Student: The target is large ribosomal subunit protein uL14, and the binder is a nanobody.

Target sequence: MIGLKAKIPRSLGTASRIHCADNTGAKVVEIISVKKYRGVKNRHPRAGIGDMIIASVKKGTPEMRKQIVTGVVIRQKKEFRRPDGIRVSFEDNAVVLIDETGIPKGSEIKGPVARELANRFPKITSTATIVV

Starting nanobody: QVKLEESGGGLVQAGGSLRLSCAASERIFSDAVMAWFRQAPGAEREFVAVIVWGSGRAYYADSVKGRFTISRDNAKVTVYLQMNNLKREDTAVYFCAVYDYVRDGGRLVVKPYWGQGTQVTVSS

The two are predicted to dock like this:
Amino acid sequence: MIGLKAKIPRSLGTASRIHCADNTGAKVVEIISVKKYRGVKNRHPRAGIGDMIIASVKKGTPEMRKQIVTGVVIRQKKEFRRPDGIRVSFEDNAVVLIDETGIPKGSEIKGPVARELANRFPKITSTATIVV
Amino acid sequence: QVKLEESGGGLVQAGGSLRLSCAASERIFSDAVMAWFRQAPGAEREFVAVIVWGSGRAYYADSVKGRFTISRDNAKVTVYLQMNNLKREDTAVYFCAVYDYVRDGGRLVVKPYWGQGTQVTVSS
């Protein structure tokens, strides 16, 4: 419970394709809508770490490709700055699929999860092998 | 909670057209996604088309691209599916859904709410 929150630039827009890091059978999703808090203007919403998205599955099992899914961005390539002055960048942009209560649909998450998810999505961080 | 009511299904000959409607019981927020799904006998439910409520941007399943058009009327709080050049493979129960934030106390979740469905039958 210590410290200020990171400043996270949001670079992932509608139609961006993002890797799915879980074992649900989805491999690549395409962003349909970025779910934001009530904002003043939201003409071209963009997603970053910790944002929820509604997406279509573009690569994956045939069953997953027939679905519209909800996910949370767990990694982003776009550099962000933590309150301690450390700059963080991930090697990829990645999402984890969630159910209606924010619980991961899969049982495994491949690769690191940004620690900025811990407050809003504790079930994702508890499922992750590595939280950075 | 929002309720969805589909209408406009029926029997149609192959090559024909139908227009489905889905009326929502309450306001739809601009970032909500409304969708049509379908379920043929013995099959899993599959998405057909989606529309972002505020922008009107639409996405389609490959199997219906170029034949179906999703649209919405903000004043009537209604989404439509115009289905042209219908094929026997389009026979299914068509469901309307909305993906939006649902408030549950101090928690926000996103889940689909479903309508009851409307039958579309395409005969040869």
């Amino acid at each position: 419970m210590i410290g200020l929150k990171a400043k996270i630039p949001r670079s992932l827009g509608t139609a961006s394709r993002i890797h799915c890091a879980d074992n649900t059978g989805a491999k690549v999703v395409e962003i349909i809508s970025v779910k934001k808090y009530r904002g003043v203007k939201n003409r071209h919403p963009r997603a970053g770490i910790g944002d929820m998205i509604i997406a279509s599955v573009k690569k994956g099992t045939p069953e997953m490709r027939k679905q519209i899914v909800t996910g949370v961005v767990i990694r982003q390539k776009k550099e962000f700055r933590r309150p301690d002055g450390i700059r963080v960048s991930f090697e990829d942009n990645a999402v984890v699929l969630i159910d209606e209560t924010g619980i991961p649909k899969g049982s495994e998450i491949k690769g690191p999860v940004a620690r900025e998810l811990a407050n809003r999505f504790p079930k994702i961080t508890s499922t992750a092998t590595i939280v950075v | 909670q929002v309720k969805l009511e589909e209408s406009g299904g029926g029997l149609v000959q192959a090559g024909g057209s139908l227009r489905l409607s889905c009326a929502a019981s309450e306001r739809i927020f601009s970032d909500a996604v409304m969708a049509w799904f379908r379920q043929a006998p013995g099959a899993e439910r599959e998405f057909v088309a989606v529309i972002v409520w505020g922008s009107g941007r639409a996405y389609y399943a490959d199997s219906v691209k170029g034949r179906f058009t999703i649209s919405r009327d903000n004043a009537k709080v209604t989404v439509y599916l115009q289905m042209n050049n219908l094929k026997r493979e389009d026979t299914a129960v068509y469901f309307c859904a909305v993906y939006d934030y649902v408030r549950d106390g101090g928690r926000l979740v996103v889940k689909p709410y479903w309508g009851q469905g409307t039958q579309v039958t395409v005969s040869s």

How does this design sit?

Tutor: It covers a hydrophobic strand surface around target Ile32, Ile54 and Ile68, using all three CDR loops and its framework residues Phe37 and Phe47. Its Asp31 and Asp100 form salt bridges with target Lys35. Numbering is sequential along each chain, not by an antibody scheme. All structures here are modeled, so every effect on binding is a prediction, not a measurement.

Student: With that as the baseline, what does V50L+Y101S do in the first round?

Tutor: Binder Val50 rests on target Ile32 and Ile68, while binder Tyr101 touches target Lys35 and Met52 and hydrogen-bonds to the lysine's backbone. Computed binding goes down, and no reliable pose emerges. Serine probably cannot match tyrosine's reach, though leucine may also fit poorly.

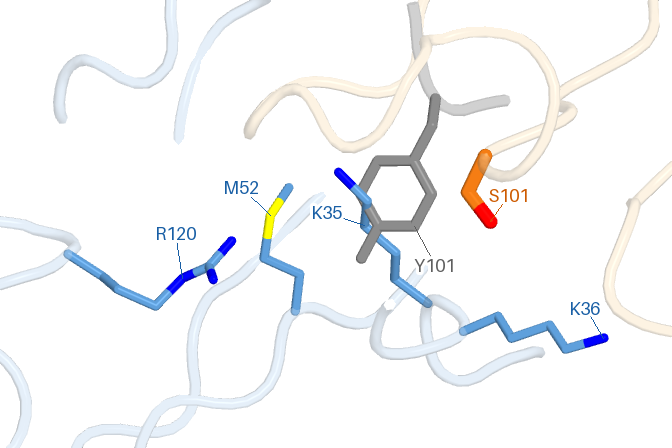
Y101S near target Lys35, Met52 and Arg120, with the old side chain gray, the new one orange and target residues blue. These views use one predicted model apiece and draw its polar contacts as dashes; the description keeps to bonds found in a majority of the models.

Student: What about V50W+Y59H?

Tutor: Binder Val50 and Tyr59, both in CDR2, meet target Ile32. This variant is expected to be a far weaker binder. Its placement is uncertain, but tryptophan may be too bulky for the space valine fills. The baseline stays.

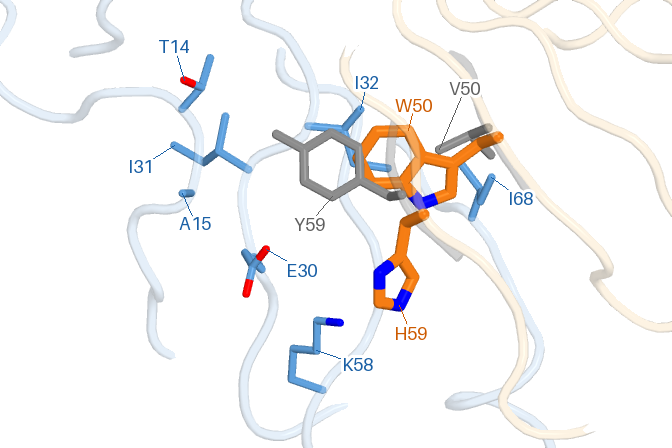
V50W+Y59H near target Thr14, Ile32 and Ile68.

Student: And R107H+P112L?

Tutor: In CDR3, Arg107 only grazes target Thr101, and Pro112 has no lasting contact. Computed binding goes up, and both edits enter the baseline. Binder His107 lies against target Arg120, and the backbone of binder Leu112 hydrogen-bonds to target Glu100. Histidine may ease repulsion between the arginines, while replacing proline frees a backbone NH; either could explain the gain.

Elsewhere, binder Tyr99 and Tyr101 gain hydrogen bonds to the target backbone at Ile68 and Ser33, respectively, while binder Leu108 leaves target Tyr37.

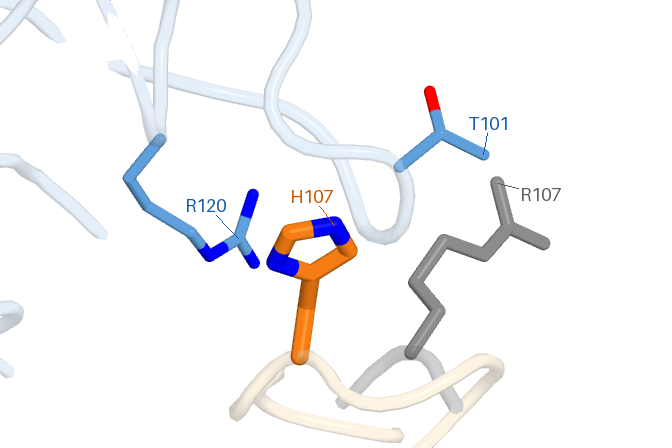
R107H near target Thr101 and Arg120.

Student: How does V50M+L108I compare with that baseline?

Tutor: Binder Val50 still sits on target Ile32 and Ile68. Binder Leu108 now touches target Lys35 and Met52, and its backbone bonds to target Arg120. The pair is predicted to be very harmful. With no dependable pose, I can only infer that a longer chain at 50 or earlier branching at 108 spoils the fit.

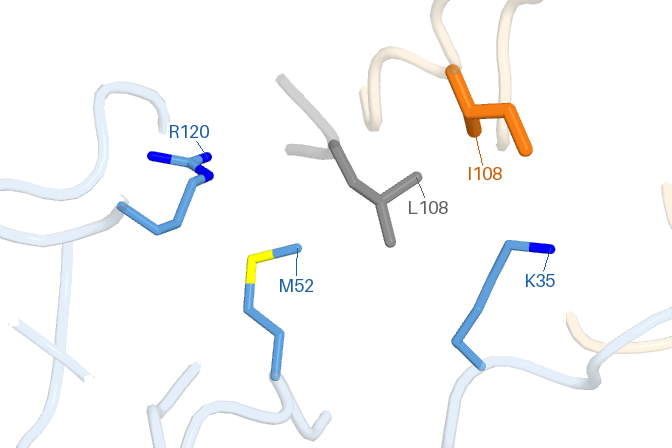
L108I, overlaid on the earlier pose, near target Lys35, Met52 and Arg120.

Student: What happens with V52I+V110A?

Tutor: Binder Val52 contacts target Ile32, and binder Val110 contacts target Ile54 and Thr70. Computed binding goes down sharply, leaving the new contacts unclear. Alanine may leave a gap over the target's strands, and isoleucine may crowd CDR2.

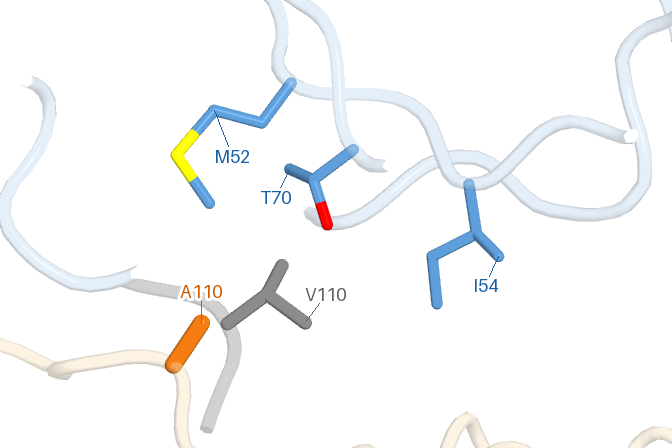
V110A near target Met52, Ile54 and Thr70.

Student: And R57Q+Y101N?

Tutor: Binder Arg57 hydrogen-bonds to target Thr14. Binder Tyr101 bonds to target Ser33 and Lys35 and lies against Val34, Lys35 and Ile54. A much weaker binder is expected, with no settled placement. Both replacements can form hydrogen bonds but may be too short to reach these partners, and asparagine has no ring for packing.

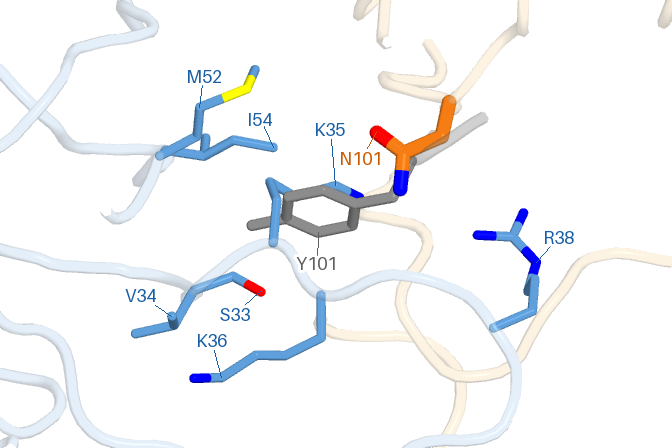
Y101N near target Ser33, Val34, Lys35 and Ile54.

Student: What does V33I+L108I give?

Tutor: Val33 in CDR1 touches target Ile32 and Ile54, while binder Leu108 leans on target Lys35 and Met52. Computed binding goes far down, and the pose is uncertain. Both edits preserve hydrophobicity, which suggests that shape matters. L108I now appears in two losing pairs, but never alone.

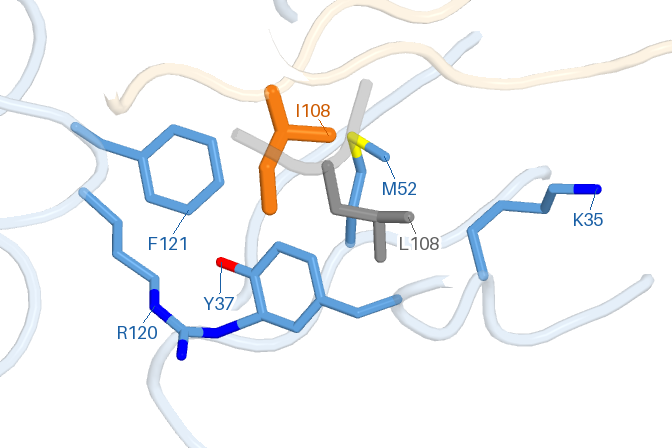
L108I near target Lys35, Tyr37, Met52 and Arg120.

Student: How about F29P+V110L?

Tutor: Phe29 in CDR1 makes no consistent contact, whereas binder Val110 rests on target Ile54 and Thr70. These edits are predicted to be strongly harmful, and they yield no trustworthy complex. Proline could distort CDR1, or leucine could suit the space at 110 poorly.

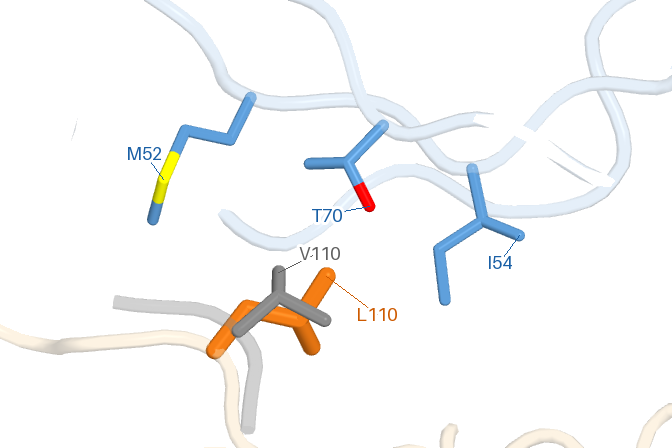
V110L near target Met52, Ile54 and Thr70.

Student: What comes of the round with Y59D+V109I?

Tutor: Binder Tyr59 lies on target Ile32, and binder Val109 just brushes target Met52, Glu100 and Arg120. Computed binding goes down steeply. No clear pose explains this, but aspartate would put a charge beside a hydrophobic side chain and near target Glu30, which may repel it.

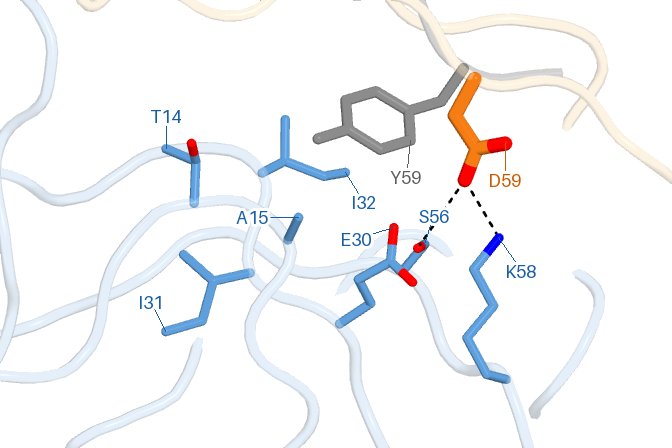
Y59D near target Glu30, Ile31 and Ile32.

Student: And F29K+Y59D+V110F?

Tutor: Binder Phe29 has no regular partner, while binder Tyr59 and Val110 together cover target Ile32, Ile54 and Thr70. The variant is expected to be a far weaker binder, and its contacts are unresolved. Besides the same aspartate, plausible causes are an oversized ring at 110 and added positive charge near target Lys35.

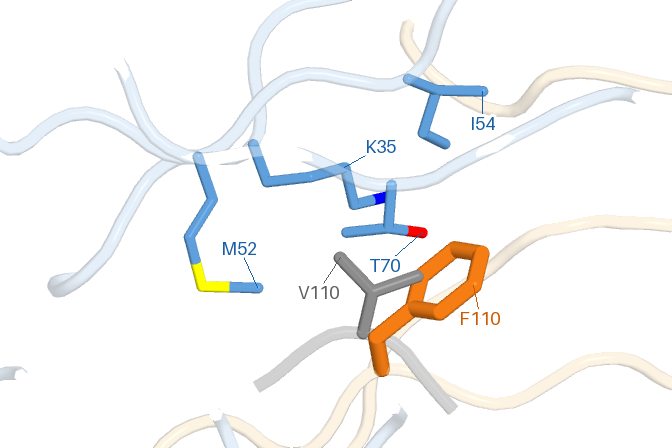
V110F near target Lys35, Met52, Ile54 and Thr70.

Student: What about Y99M+V110A?

Tutor: Tyr99 in CDR3 touches target Ile54 and Ile68 and hydrogen-bonds to the latter's backbone. Binder Val110 also touches target Ile54. The combination is predicted to be very harmful, with no reliable pose. Methionine lacks tyrosine's hydroxyl, and both edits probably thin the packing over the same patch.

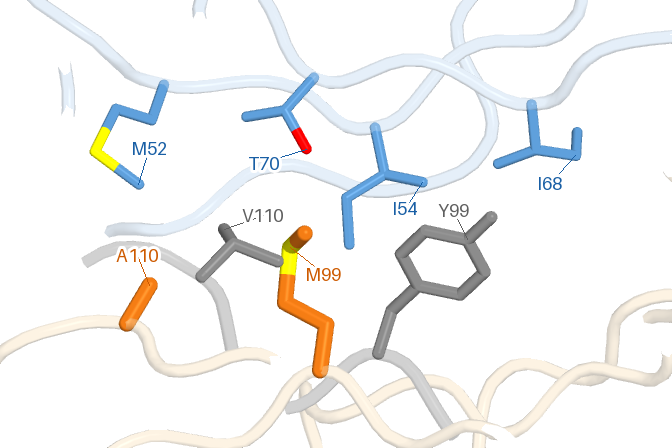
Y99M+V110A near target Met52, Ile54, Ile68 and Thr70.

Student: How does V52F+Y101D fare?

Tutor: Binder Val52 meets target Ile32, and binder Tyr101 lies along target Ser33 to Lys35. Computed binding goes down a long way. The geometry is uncertain, but phenylalanine may crowd its site, and aspartate is unlikely to replace tyrosine's packing and hydrogen bonds. The baseline still carries only R107H+P112L.

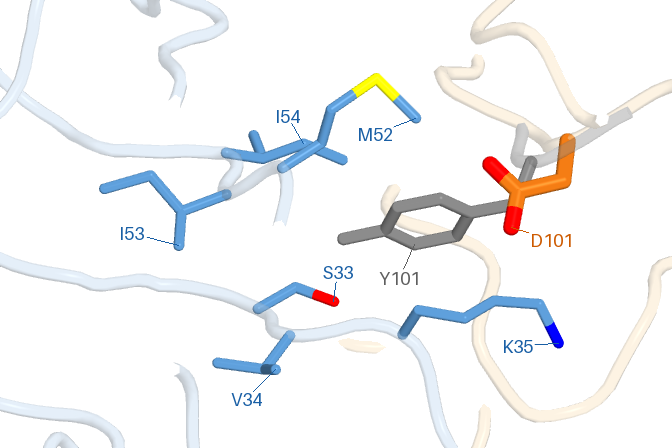
Y101D, overlaid on the earlier pose, near target Ser33, Lys35 and Ile54.

Student: What does D104E+V109A+V110I do?

Tutor: All three are in CDR3. Asp104 has no stable contact, Val109 skims target Met52, Glu100 and Arg120, and binder Val110 sits on target Ile54 and Thr70. Together the edits are predicted to be helpful, and they join the baseline.

Binder Glu104 and Ala109 gain no contacts, but binder Ile110 keeps valine's partners and adds target Met52. Isoleucine retains valine's branching next to the backbone while adding a carbon, which may suit this site better than alanine, leucine or phenylalanine. That remains an inference, since the three edits arrive together.

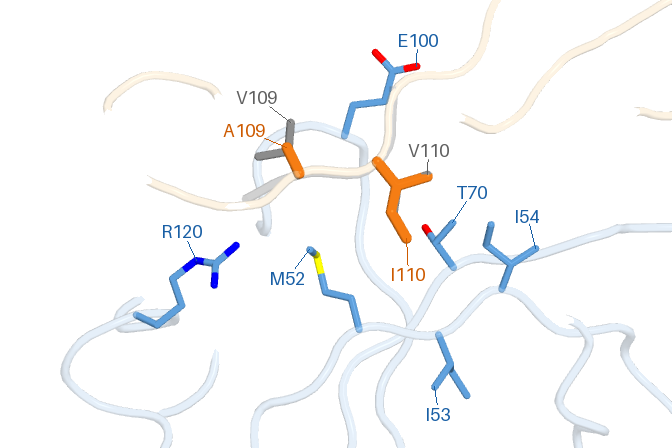
V109A+V110I near target Met52, Ile54, Thr70 and Glu100.

Student: And F29D+Y59I?

Tutor: Binder Phe29 still lacks a steady partner, and binder Tyr59 rests on target Ile32. Computed binding goes up, so both edits are carried forward. Binder Asp29 forms a salt bridge with target Lys35, while binder Asp31 moves its bridge to target Lys36. Binder Ile59 keeps the contact with target Ile32, and binder Arg57 gains a bridge to target Glu30. Better charge pairing is a plausible reason, though the two edits cannot be separated.

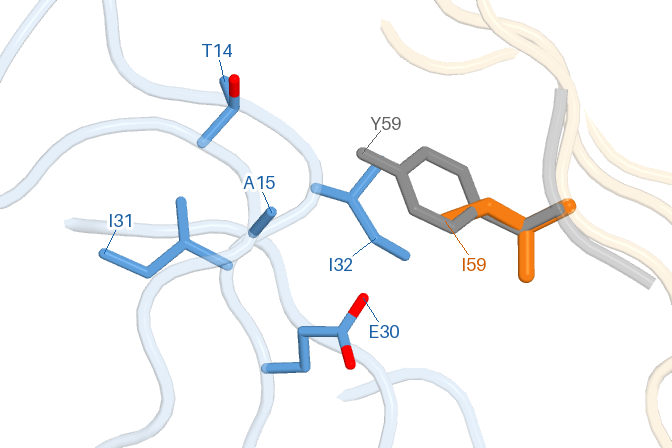
Y59I near target Thr14, Glu30 and Ile32.

Student: What happens with D29K+L112H?

Tutor: Binder Asp29 pairs with target Lys35, and binder Leu112 bonds through its backbone to target Glu100. This is expected to be a weaker binder, so the baseline holds. Binder His112 keeps that bond and adds packing and another hydrogen bond to the same glutamate. However, binder Lys29 finds no lasting partner, and binder Asp31 loses its bridge to target Lys36. Reversing the charge probably costs more than histidine offers.

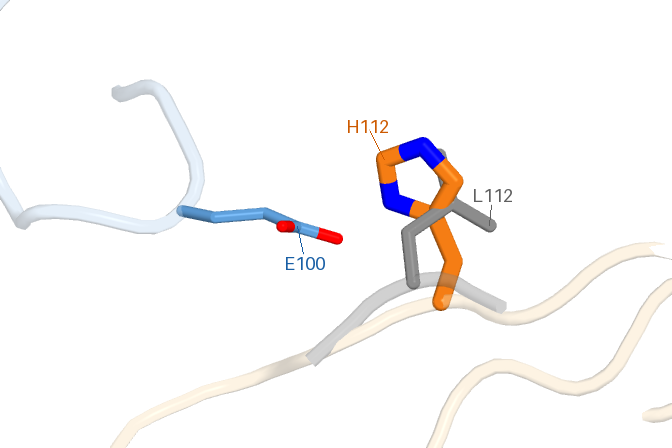
L112H beside target Glu100.

Student: How about I59V+Y99Q+I110L?

Tutor: Binder Ile59 touches target Ile32, binder Tyr99 covers target Ile54, Ile68 and Thr70, and binder Ile110 meets target Met52, Ile54 and Thr70. Computed binding goes down heavily, with no dependable pose. Trimming one side chain, removing a ring and moving a branch may together loosen the hydrophobic packing.

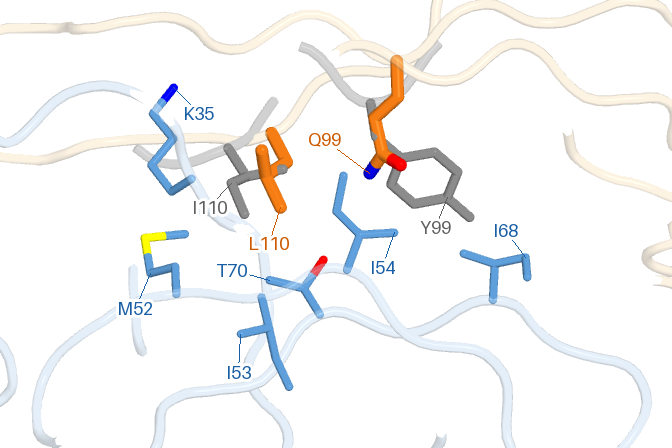
Y99Q+I110L near target Met52, Ile54, Ile68 and Thr70.

Student: Which design comes out best overall?

Tutor: The one carrying F29D+Y59I+D104E+R107H+V109A+V110I+P112L. It is expected to be a far stronger binder than the start, and its interface is modeled with confidence.

Final nanobody: QVKLEESGGGLVQAGGSLRLSCAASERIDSDAVMAWFRQAPGAEREFVAVIVWGSGRAIYADSVKGRFTISRDNAKVTVYLQMNNLKREDTAVYFCAVYDYVREGGHLAIKLYWGQGTQVTVSS

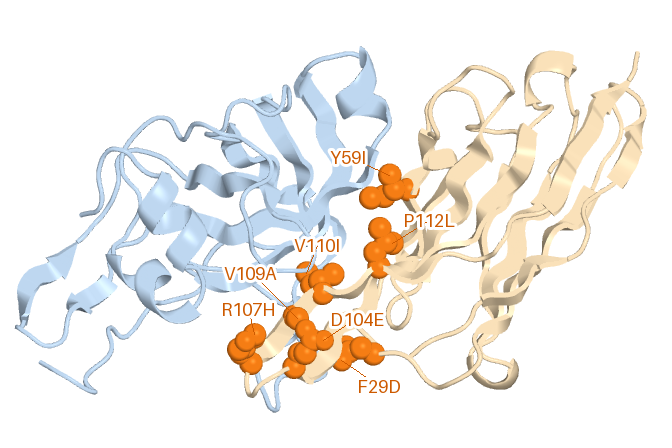
The whole final complex, with the target pale blue, the binder pale orange and side chains that differ from the start as orange spheres.

Student: So what does this target want from a binder?

Tutor: The predictions favor closely fitted hydrophobic cover for target Ile32, Met52, Ile54 and Ile68. On the binder, that means valines at 33, 50 and 52, isoleucines at 59 and 110, Leu108, and framework Phe37 and Phe47. Binder Tyr99 and Tyr101 combine ring packing with hydrogen bonds to the target backbone.

Around that core, they favor aspartates at binder 29 and 31 facing target Lys35 and Lys36, binder Arg57 facing target Glu30, binder His107 against target Arg120, and a backbone at binder 112 free to bond with target Glu100.

They argue against enlarging the binder's core valines, replacing its Tyr99 or Tyr101, and placing lysine at 29, aspartate at 59, isoleucine at 108, or alanine, leucine or phenylalanine at 110. Every round combines edits, so each single-position preference is an inference.